# A minibinder on the helical face of a DUF2267 protein

The binder covers a surface of helices and loops on a DUF2267 domain-containing protein from Actinomycetes. Leucine, valine and aromatic side chains make much of this surface nonpolar, while serine, glutamate and arginine offer polar partners.

Target sequence: MTPTGYPAFDSTLKKTNGILKQIERSYSWPKERRNQSYAALRVVLHTLRDRLTVEEAAQLSAQLPLLVRGIYFEGWDPSKVPIKMHRDDFLRRIRDDFPFELPDGIERLVGTTLEALRRHVTVGEWNDVRASLPKDLVAILP

Starting minibinder, 83 residues: MDVEELERKIERLMAELVREIAEDESDDALLFVQAAGDVVGALLRIARRSKDPDTRRRYLRRALDEVEEFRSDYRAYRARRRR

Predicted complex (target, then binder):
């Protein structure tokens, strides 16, 4: 049995698809490139997660939609965090892990993805994340 | 409720959720259980690494709350499909 499509799904499916569609619209990616928007979401979430301490990562996770929270925690190793990253380290790690071509470079993709995520996080929690980051890295958070 | 009792309850409720969803045979239901497993697994790992008993209980309680929320959301979804 196969469901009829995404609009028949519950709230977390709608929120997750909304994030992916926001990335796709920014890049004019057709629906066939859903694997690219998914990869963008995954690598940005994992890199941000790994920059945060265990407590900070847990606090941010509470505000993510369920399916996004699952992606966020996949493969997480709390014994190895925080990984110290300034802006260039953060962007380089995402570029290395993102397996698709980007003529505009990686920074636009990161900004687009973080903007889509920000809509699901309270201003207070987002500001807490920003306060935990070095100044050059915080400049790329919306 | 003590740490060991919380852990056993979390594991029991997750096993129940997995069984309910396995009977559904829906691809969307499988996404729910996979996400729940990743989230609960992460919270259990935090709790087990914590040397402070209050912190350990806090993360176990959050894991329990998340399992119960997952079950409530799934059952509401299932109920809407059967109207």
């Amino acid at each position: 049995m196969t469901p009829t499509g995404y609009p028949a799904f519950d709230s977390t499916l709608k929120k997750t698809n909304g994030i992916l569609k926001q990335i796709e619209r920014s890049y004019s990616w057709p629906k066939e490139r859903r694997n690219q928007s998914y990869a963008a979401l995954r690598v940005v979430l994992h890199t941000l997660r790994d920059r945060l301490t265990v407590e900070e990562a847990a606090q941010l996770s509470a505000q993510l939609p369920l399916l996004v929270r699952g992606i966020y925690f996949e493969g997480w190793d709390p014994s190895k965090v925080p990984i110290k990253m300034h802006r260039d380290d953060f962007l380089r790690r995402i570029r290395d892990d993102f397996p698709f071509e980007l003529p505009d470079g990686i920074e636009r993709l990161v900004g687009t993805t973080l903007e889509a995520l920000r809509r699901h996080v309270t201003v207070g929690e987002w500001n807490d994340v920003r306060a935990s980051l070095p100044k050059d890295l915080v400049a790329i958070l919306p | 409720m003590d740490v060991e009792e919380l852990e056993r309850k979390i594991e029991r409720l997750m096993a129940e959720l997995v069984r309910e969803i396995a009977e559904d045979e829906s691809d969307d239901a499988l996404l729910f259980v996979q996400a729940a497993g990743d989230v609960v697994g992460a919270l259990l790992r935090i709790a087990r690494r914590s040397k402070d008993p209050d912190t350990r209980r806090r993360y176990l309680r959050r894991a329990l709350d998340e399992v119960e929320e997952f079950r409530s959301d799934y059952r509401a979804y299932r109920a809407r499909r059967r109207r």

The structures and binding effects described here are computed, and none has been measured. Target residues are always labelled as such; all others belong to the binder.

At the start, binder helix 2 lays Ala35, Val39, Ala42 and Ile46 along a strip that includes target Leu67, Phe73, Trp76 and Val54. Helix 3 supplies mostly polar contacts, along with Phe70 against target Leu66.

## Helix 2 and the periphery

The first round puts valine in place of Asp24 and asparagine in place of Tyr77, and the pair is predicted to be harmless. Neither position, in helices 1 and 3 respectively, holds a steady contact with the target before or after. The starting design is retained.

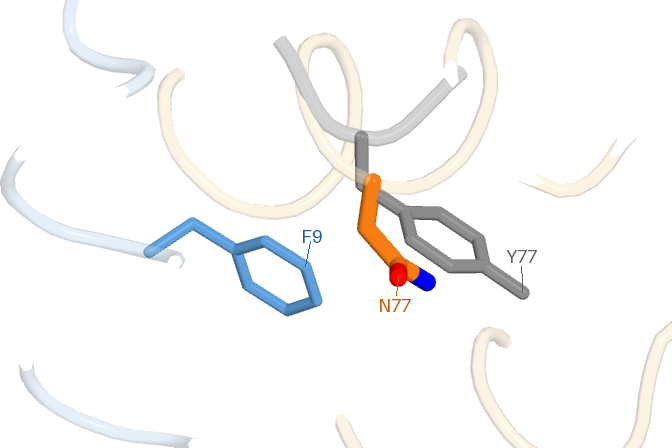
Asparagine in place of Tyr77 near target Phe9, with the old side chain gray, the new one orange and target residues blue. Each close-up shows one of several predicted models, with close polar atoms joined by dashes; some don't hold up in repeat predictions, and the text doesn't count them.

Valine in place of Ala42 is computed to be strongly unfavorable. The alanine's methyl group rests against target Phe73 and Trp76, and with valine the binder cannot be placed reliably. The two rings probably leave too little room for a branched side chain.

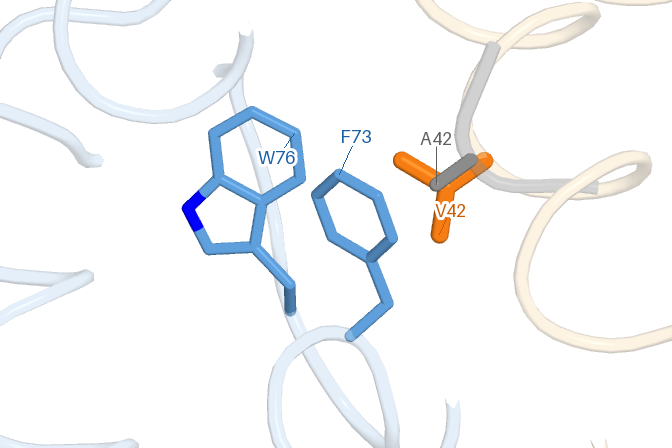
Valine in place of Ala42, with target Phe73 and Trp76.

With glutamate in place of Asp28, predicted affinity increases. Near the beginning of helix 2, aspartate only grazes target Leu13, whereas glutamate settles against it. The extra methylene plausibly adds reach and nonpolar surface without altering the charge. This becomes the best design so far, and Glu28 is carried forward.

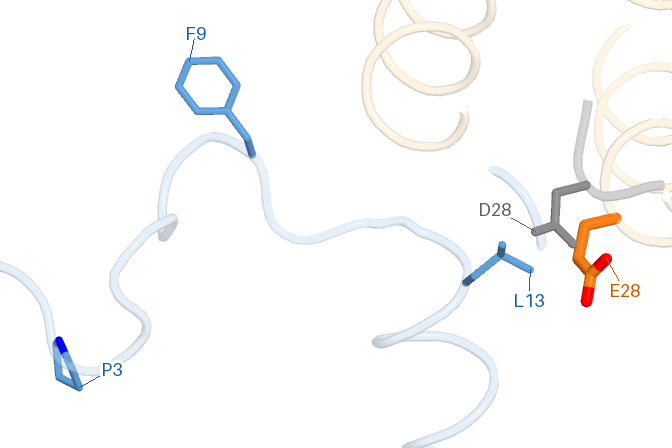
Glutamate in place of Asp28, with target Pro3, Phe9 and Leu13.

## Across the two contact helices

Phenylalanine in place of Leu31, together with lysine in place of Arg62, is predicted to be severely damaging. The new ring meets target Leu67 and Ile71, where leucine only brushes the former. In helix 3, however, Arg62 hydrogen-bonds to target Ser61 and the backbone of target Ala58 and lies against target Ala62, while lysine keeps no steady contact. Positive charge alone seems unable to replace arginine's several hydrogen-bond donors, although either substitution could contribute to the loss.

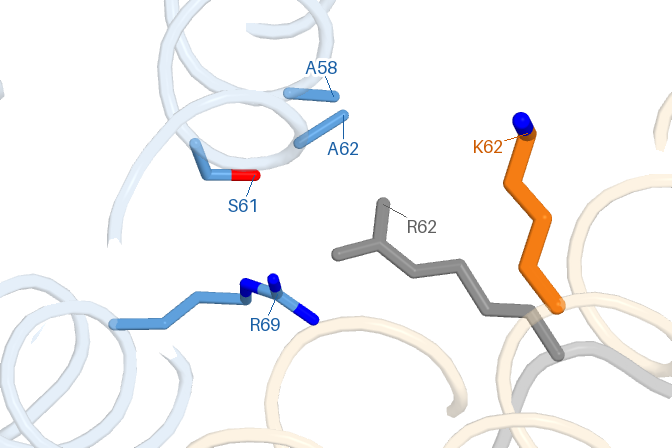
Lysine in place of Arg62, with target Ala58, Ser61, Ala62 and Arg69.

Valine in place of Ala29 leaves predicted affinity about the same. This helix 2 position gains a contact with target Phe9, as do Phe32 and Phe70, but Glu28 leaves target Leu13 and Asp38 leaves target Gly70 and Glu74. Gains and losses may cancel, and alanine stays.

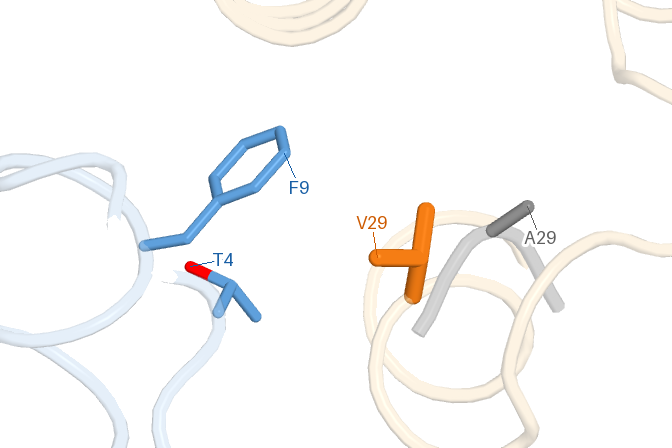
Valine in place of Ala29, with target Thr4 and Phe9.

Predicted affinity decreases sharply with tyrosine in place of Arg49 and isoleucine in place of Glu66. Tyrosine preserves the contacts of helix 2 with the target loop at Pro78 and Ser79, but isoleucine cannot form glutamate's salt bridge from helix 3 to target Arg69. The binder shifts, and Arg62 loses its hydrogen bond to target Ser61. The missing charge pair is a plausible cause, though it is not tested alone.

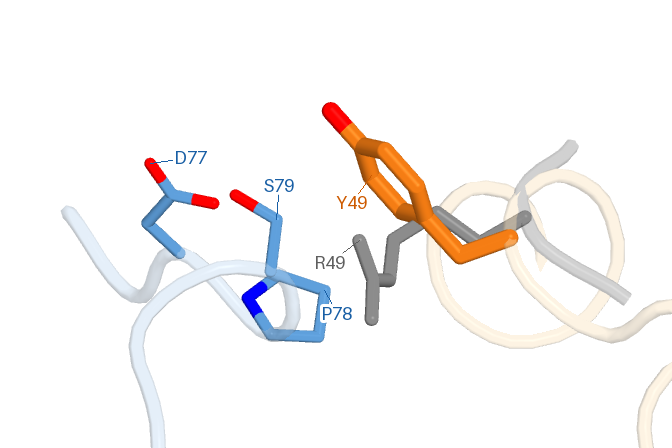
Tyrosine in place of Arg49, with target Asp77, Pro78 and Ser79.

Serine in place of Phe70 is predicted to be very harmful. The phenyl ring on helix 3 covers target Leu66, whereas serine makes only a glancing contact with target Tyr6. New contacts between helix 2 and target Phe9 apparently do not make up for the lost nonpolar cover.

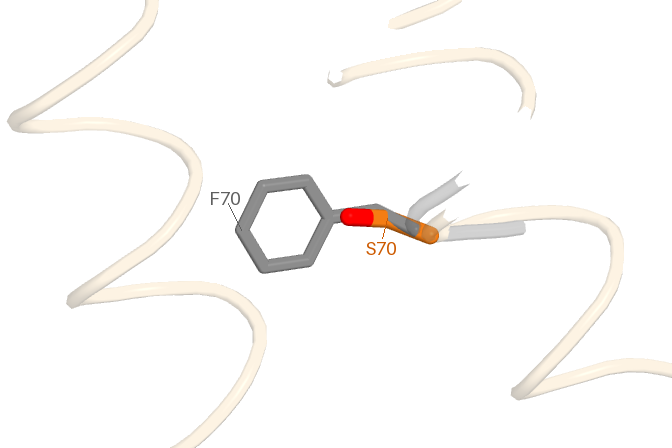
Serine in place of Phe70, with no target residue near enough to be drawn.

Glutamate in place of Phe70 is computed to be highly unfavorable. It scarcely reaches target Leu66, although Phe32 and Ala35 now touch that leucine. Taken with serine, this suggests that the position needs a substantial hydrophobic group, which neither a short polar nor a longer charged side chain provides.

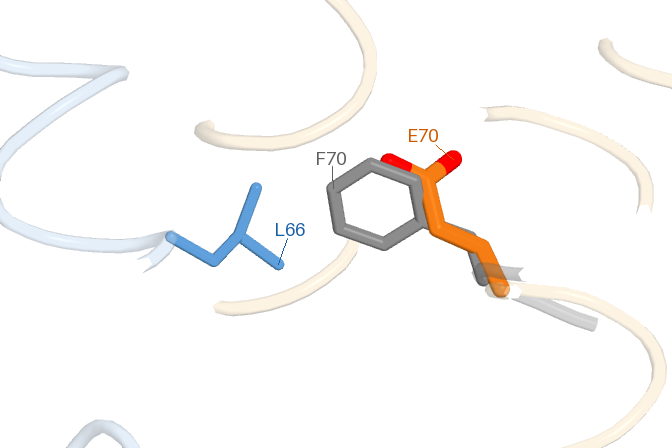
Glutamate in place of Phe70, with target Leu66.

The next round combines lysine in place of Ala35 with asparagine in place of Arg62, and predicted affinity decreases greatly. No dependable bound arrangement emerges, so the new contacts are unknown. Lysine may crowd the spot where alanine meets target Leu67, and asparagine may be too short to reach arginine's partners.

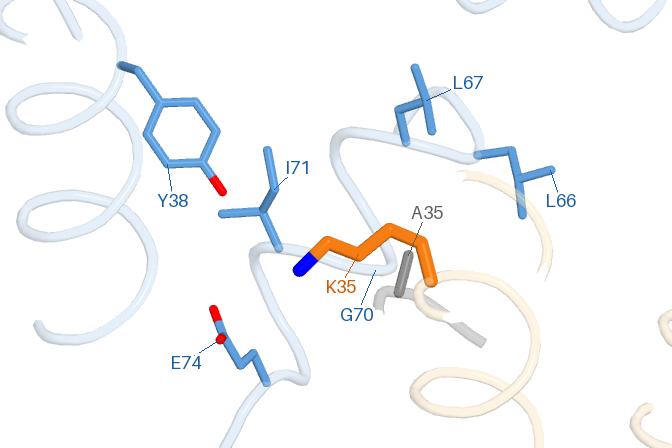
Lysine in place of Ala35, with target Tyr38, Leu66, Leu67, Gly70, Ile71 and Glu74.

On its own, tyrosine in place of Arg62 is predicted to be severely damaging. Tyrosine finds no lasting contact, so the hydrogen bonds to target Ala58 and Ser61 disappear, and Glu69 also loses a salt bridge to target Arg69. This round isolates position 62: its arginine appears valuable despite lying near the like charge of target Arg69.

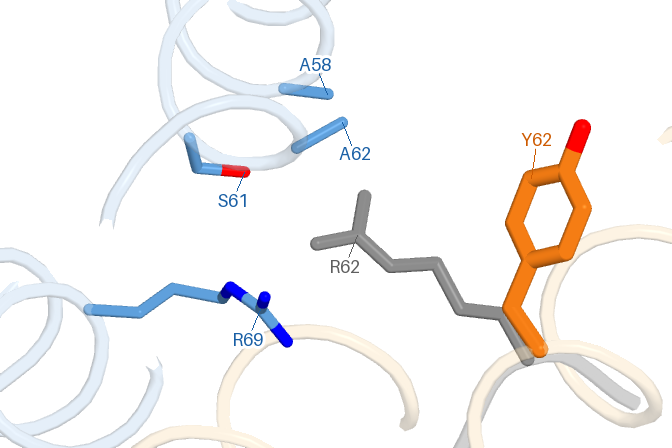
Tyrosine in place of Arg62, with target Ala58, Ser61, Ala62 and Arg69.

## Around target Phe73 and Leu66

Phenylalanine in place of Leu43, with histidine in place of Asp73, is computed to be favorable. Leucine has no steady target contact, but the larger ring reaches from helix 2 to target Ala58 and Phe73, while Tyr59 gives up its contact with that alanine. On helix 3, histidine lies against target Leu66 as aspartate does, without a negative charge beside the nonpolar side chain. Either change could explain the gain, and both join Glu28 in the best design so far.

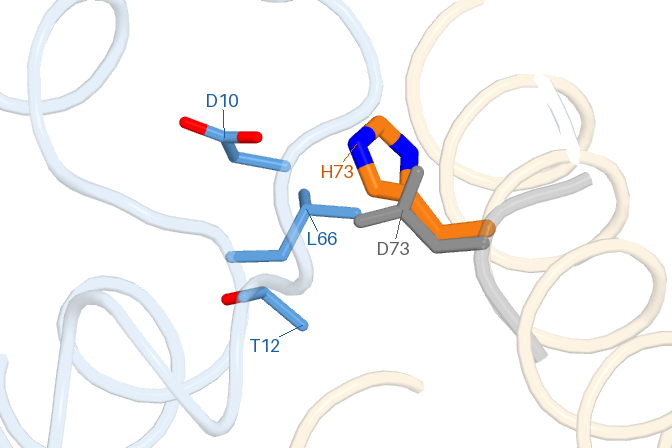
Histidine in place of Asp73, with target Asp10, Thr12 and Leu66.

With asparagine in place of Phe43 and glutamate in place of Arg62, predicted affinity decreases. Neither new side chain engages the target steadily, so the aromatic contact and the arginine's hydrogen bonds go together. Glutamate might be expected to pair with nearby target Arg69, but no such bridge forms.

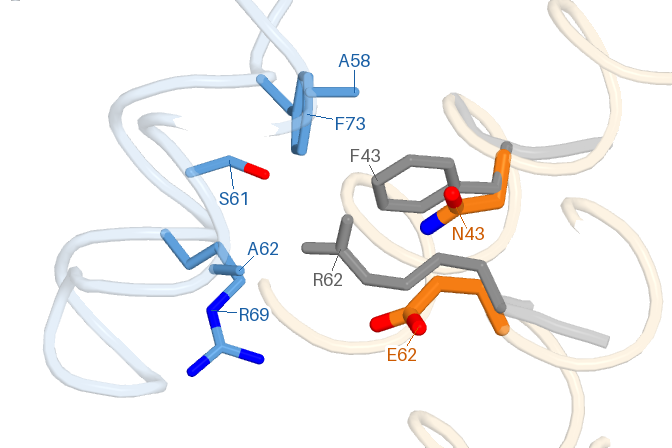
Glutamate in place of Arg62 and asparagine in place of Phe43, with target Ala58, Ser61, Ala62, Arg69 and Phe73.

Asparagine in place of Asp38 is predicted to be tolerated, with no clear gain. In the middle of helix 2, the amide keeps the contacts with target Gly70 and Glu74, adds one with target Phe73 and hydrogen-bonds to the backbone of target Gly70. The richer contacts do not explain the flat result, and aspartate is retained.

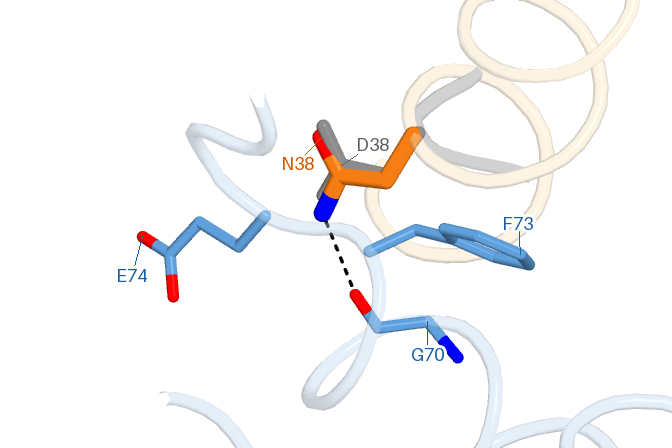
Asparagine in place of Asp38, with target Gly70, Phe73 and Glu74.

## The edge near the target's amino terminus

Tryptophan in place of Tyr77 is computed to be neutral. Toward the end of helix 3, the indole reaches target Leu13, whereas tyrosine has no regular partner. A contact this peripheral may bury too little surface to matter, and the substitution is not kept.

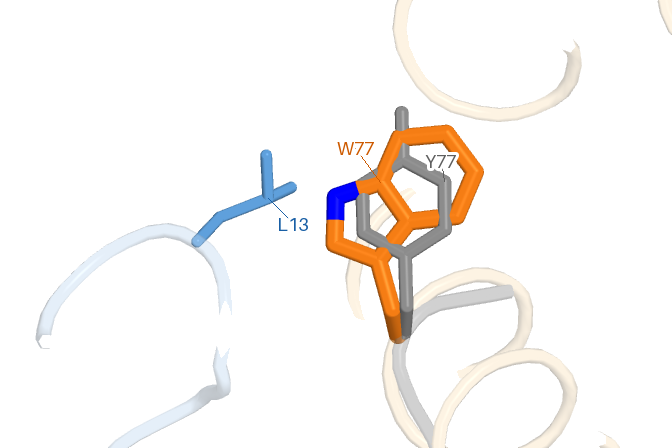
Tryptophan in place of Tyr77, with target Leu13.

Pairing asparagine in place of Asp38 with glutamine in place of Arg81 leaves predicted affinity essentially unchanged. Asparagine again bonds to the backbone of target Gly70. At the tip of helix 3, where arginine makes no steady contact, glutamine just skims target Thr4. Neither is carried forward.

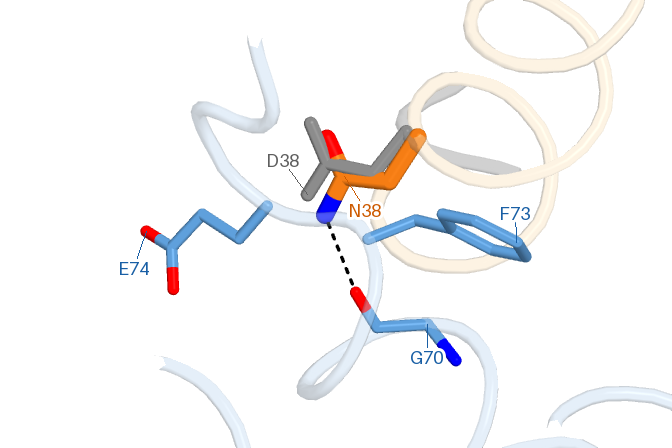
Asparagine in place of Asp38 in the paired substitution, with target Gly70, Phe73 and Glu74.

Valine in place of Ala29 and glutamine in place of Leu30 are together predicted to be harmful. Neither original residue holds the target; valine now brushes target Thr4, and glutamine remains out of contact. Yet the binder shifts, parting Asp38 from target Gly70 and Glu74, and Phe43 from target Ala58. Because valine alone is neutral in an earlier design, glutamine may be unsettling helix 2, though this round cannot establish that.

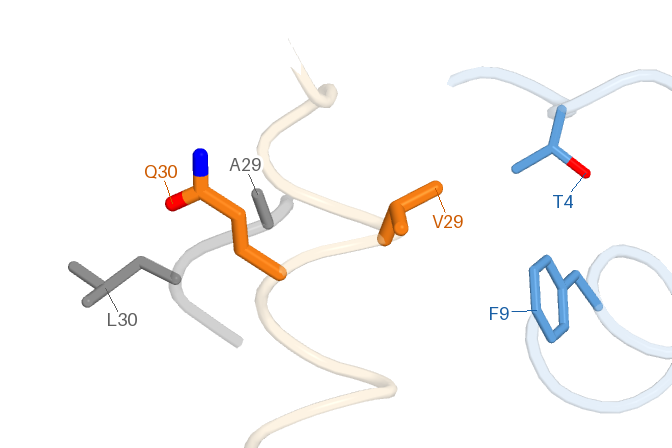
Valine in place of Ala29 and glutamine in place of Leu30, with target Thr4 and Phe9.

## The nonpolar strip under helix 2

Valine in place of Ile46 is predicted to be harmless. Although one carbon smaller, it keeps the contacts with target Val54 and Trp76 and also meets target Pro78. Either branched hydrophobic residue seems to suit the site, and isoleucine stays.

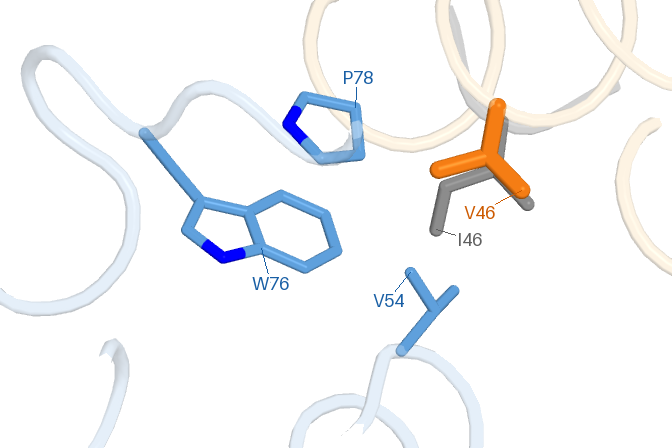
Valine in place of Ile46, with target Val54, Trp76 and Pro78.

Predicted affinity decreases steeply with isoleucine in place of Leu31 and threonine in place of Phe43. Position 31 is in marginal contact with target Leu67 either way. Threonine loses the ring's hold on target Ala58 and Phe73, while Ala35 parts from target Leu67 and Val39 from target Phe73. Removing the ring plausibly loosens the whole strip, but isoleucine may contribute.

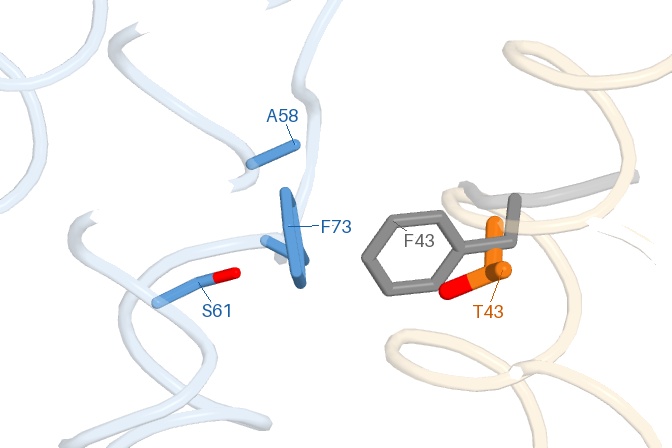
Threonine in place of Phe43, with target Ala58, Ser61 and Phe73.

Isoleucine in place of Ala35, with leucine in place of Asp38, is computed to be strongly unfavorable. Isoleucine still meets target Leu67, but leucine only grazes target Gly70, Phe73 and Glu74. The binder shifts, and Phe32 loses target Thr12. Added bulk probably keeps helix 2 from lying close, although the two effects cannot be separated.

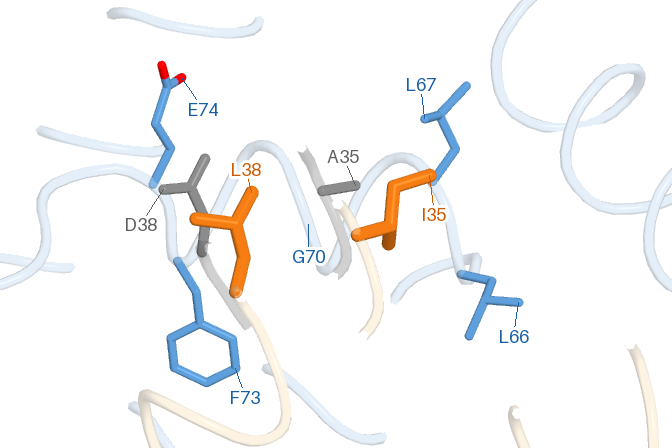
Isoleucine in place of Ala35 and leucine in place of Asp38, with target Leu66, Leu67, Gly70, Phe73 and Glu74.

## The whole interface

The best design overall has glutamate in place of Asp28, phenylalanine in place of Leu43 and histidine in place of Asp73. Its predicted affinity exceeds that of the start, and its interface is modelled with confidence.

Final sequence: MDVEELERKIERLMAELVREIAEDESDEALLFVQAAGDVVGAFLRIARRSKDPDTRRRYLRRALDEVEEFRSHYRAYRARRRR

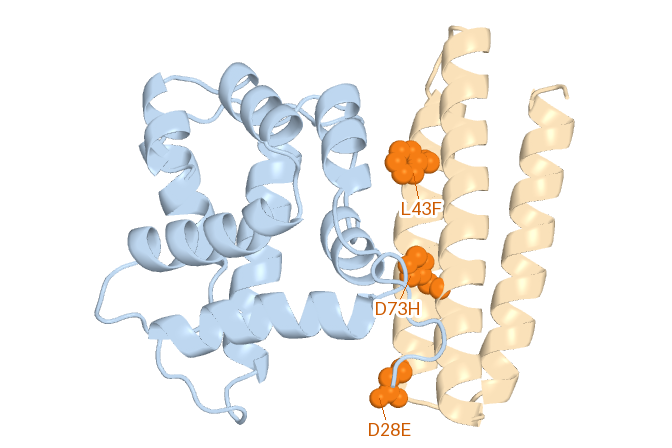
The final complex, with the target pale blue, the binder pale orange and the side chains that differ from the start as orange spheres.

On helix 2, the predictions favor a closely fitted nonpolar face: small alanine at 42 and probably at 35, Val39 against target Phe73, and isoleucine or valine at 46. They prefer glutamate to aspartate at 28, beside target Leu13. Phenylalanine at 43 and histidine at 73 are favored as a pair.

On helix 3, they favor arginine at 62 for hydrogen bonds to target Ala58 and Ser61, a hydrophobic ring at 70 over target Leu66, and probably glutamate at 66 opposite target Arg69. Arg58 and Tyr59 engage target Glu55, though neither is varied. The predictions argue against extra bulk where helix 2 lies closest, against replacing Arg62, and against small polar or acidic residues at 70 and probably small polar ones at 43. Extra contacts at the rim, from positions 29, 77 or 81, bring no computed benefit.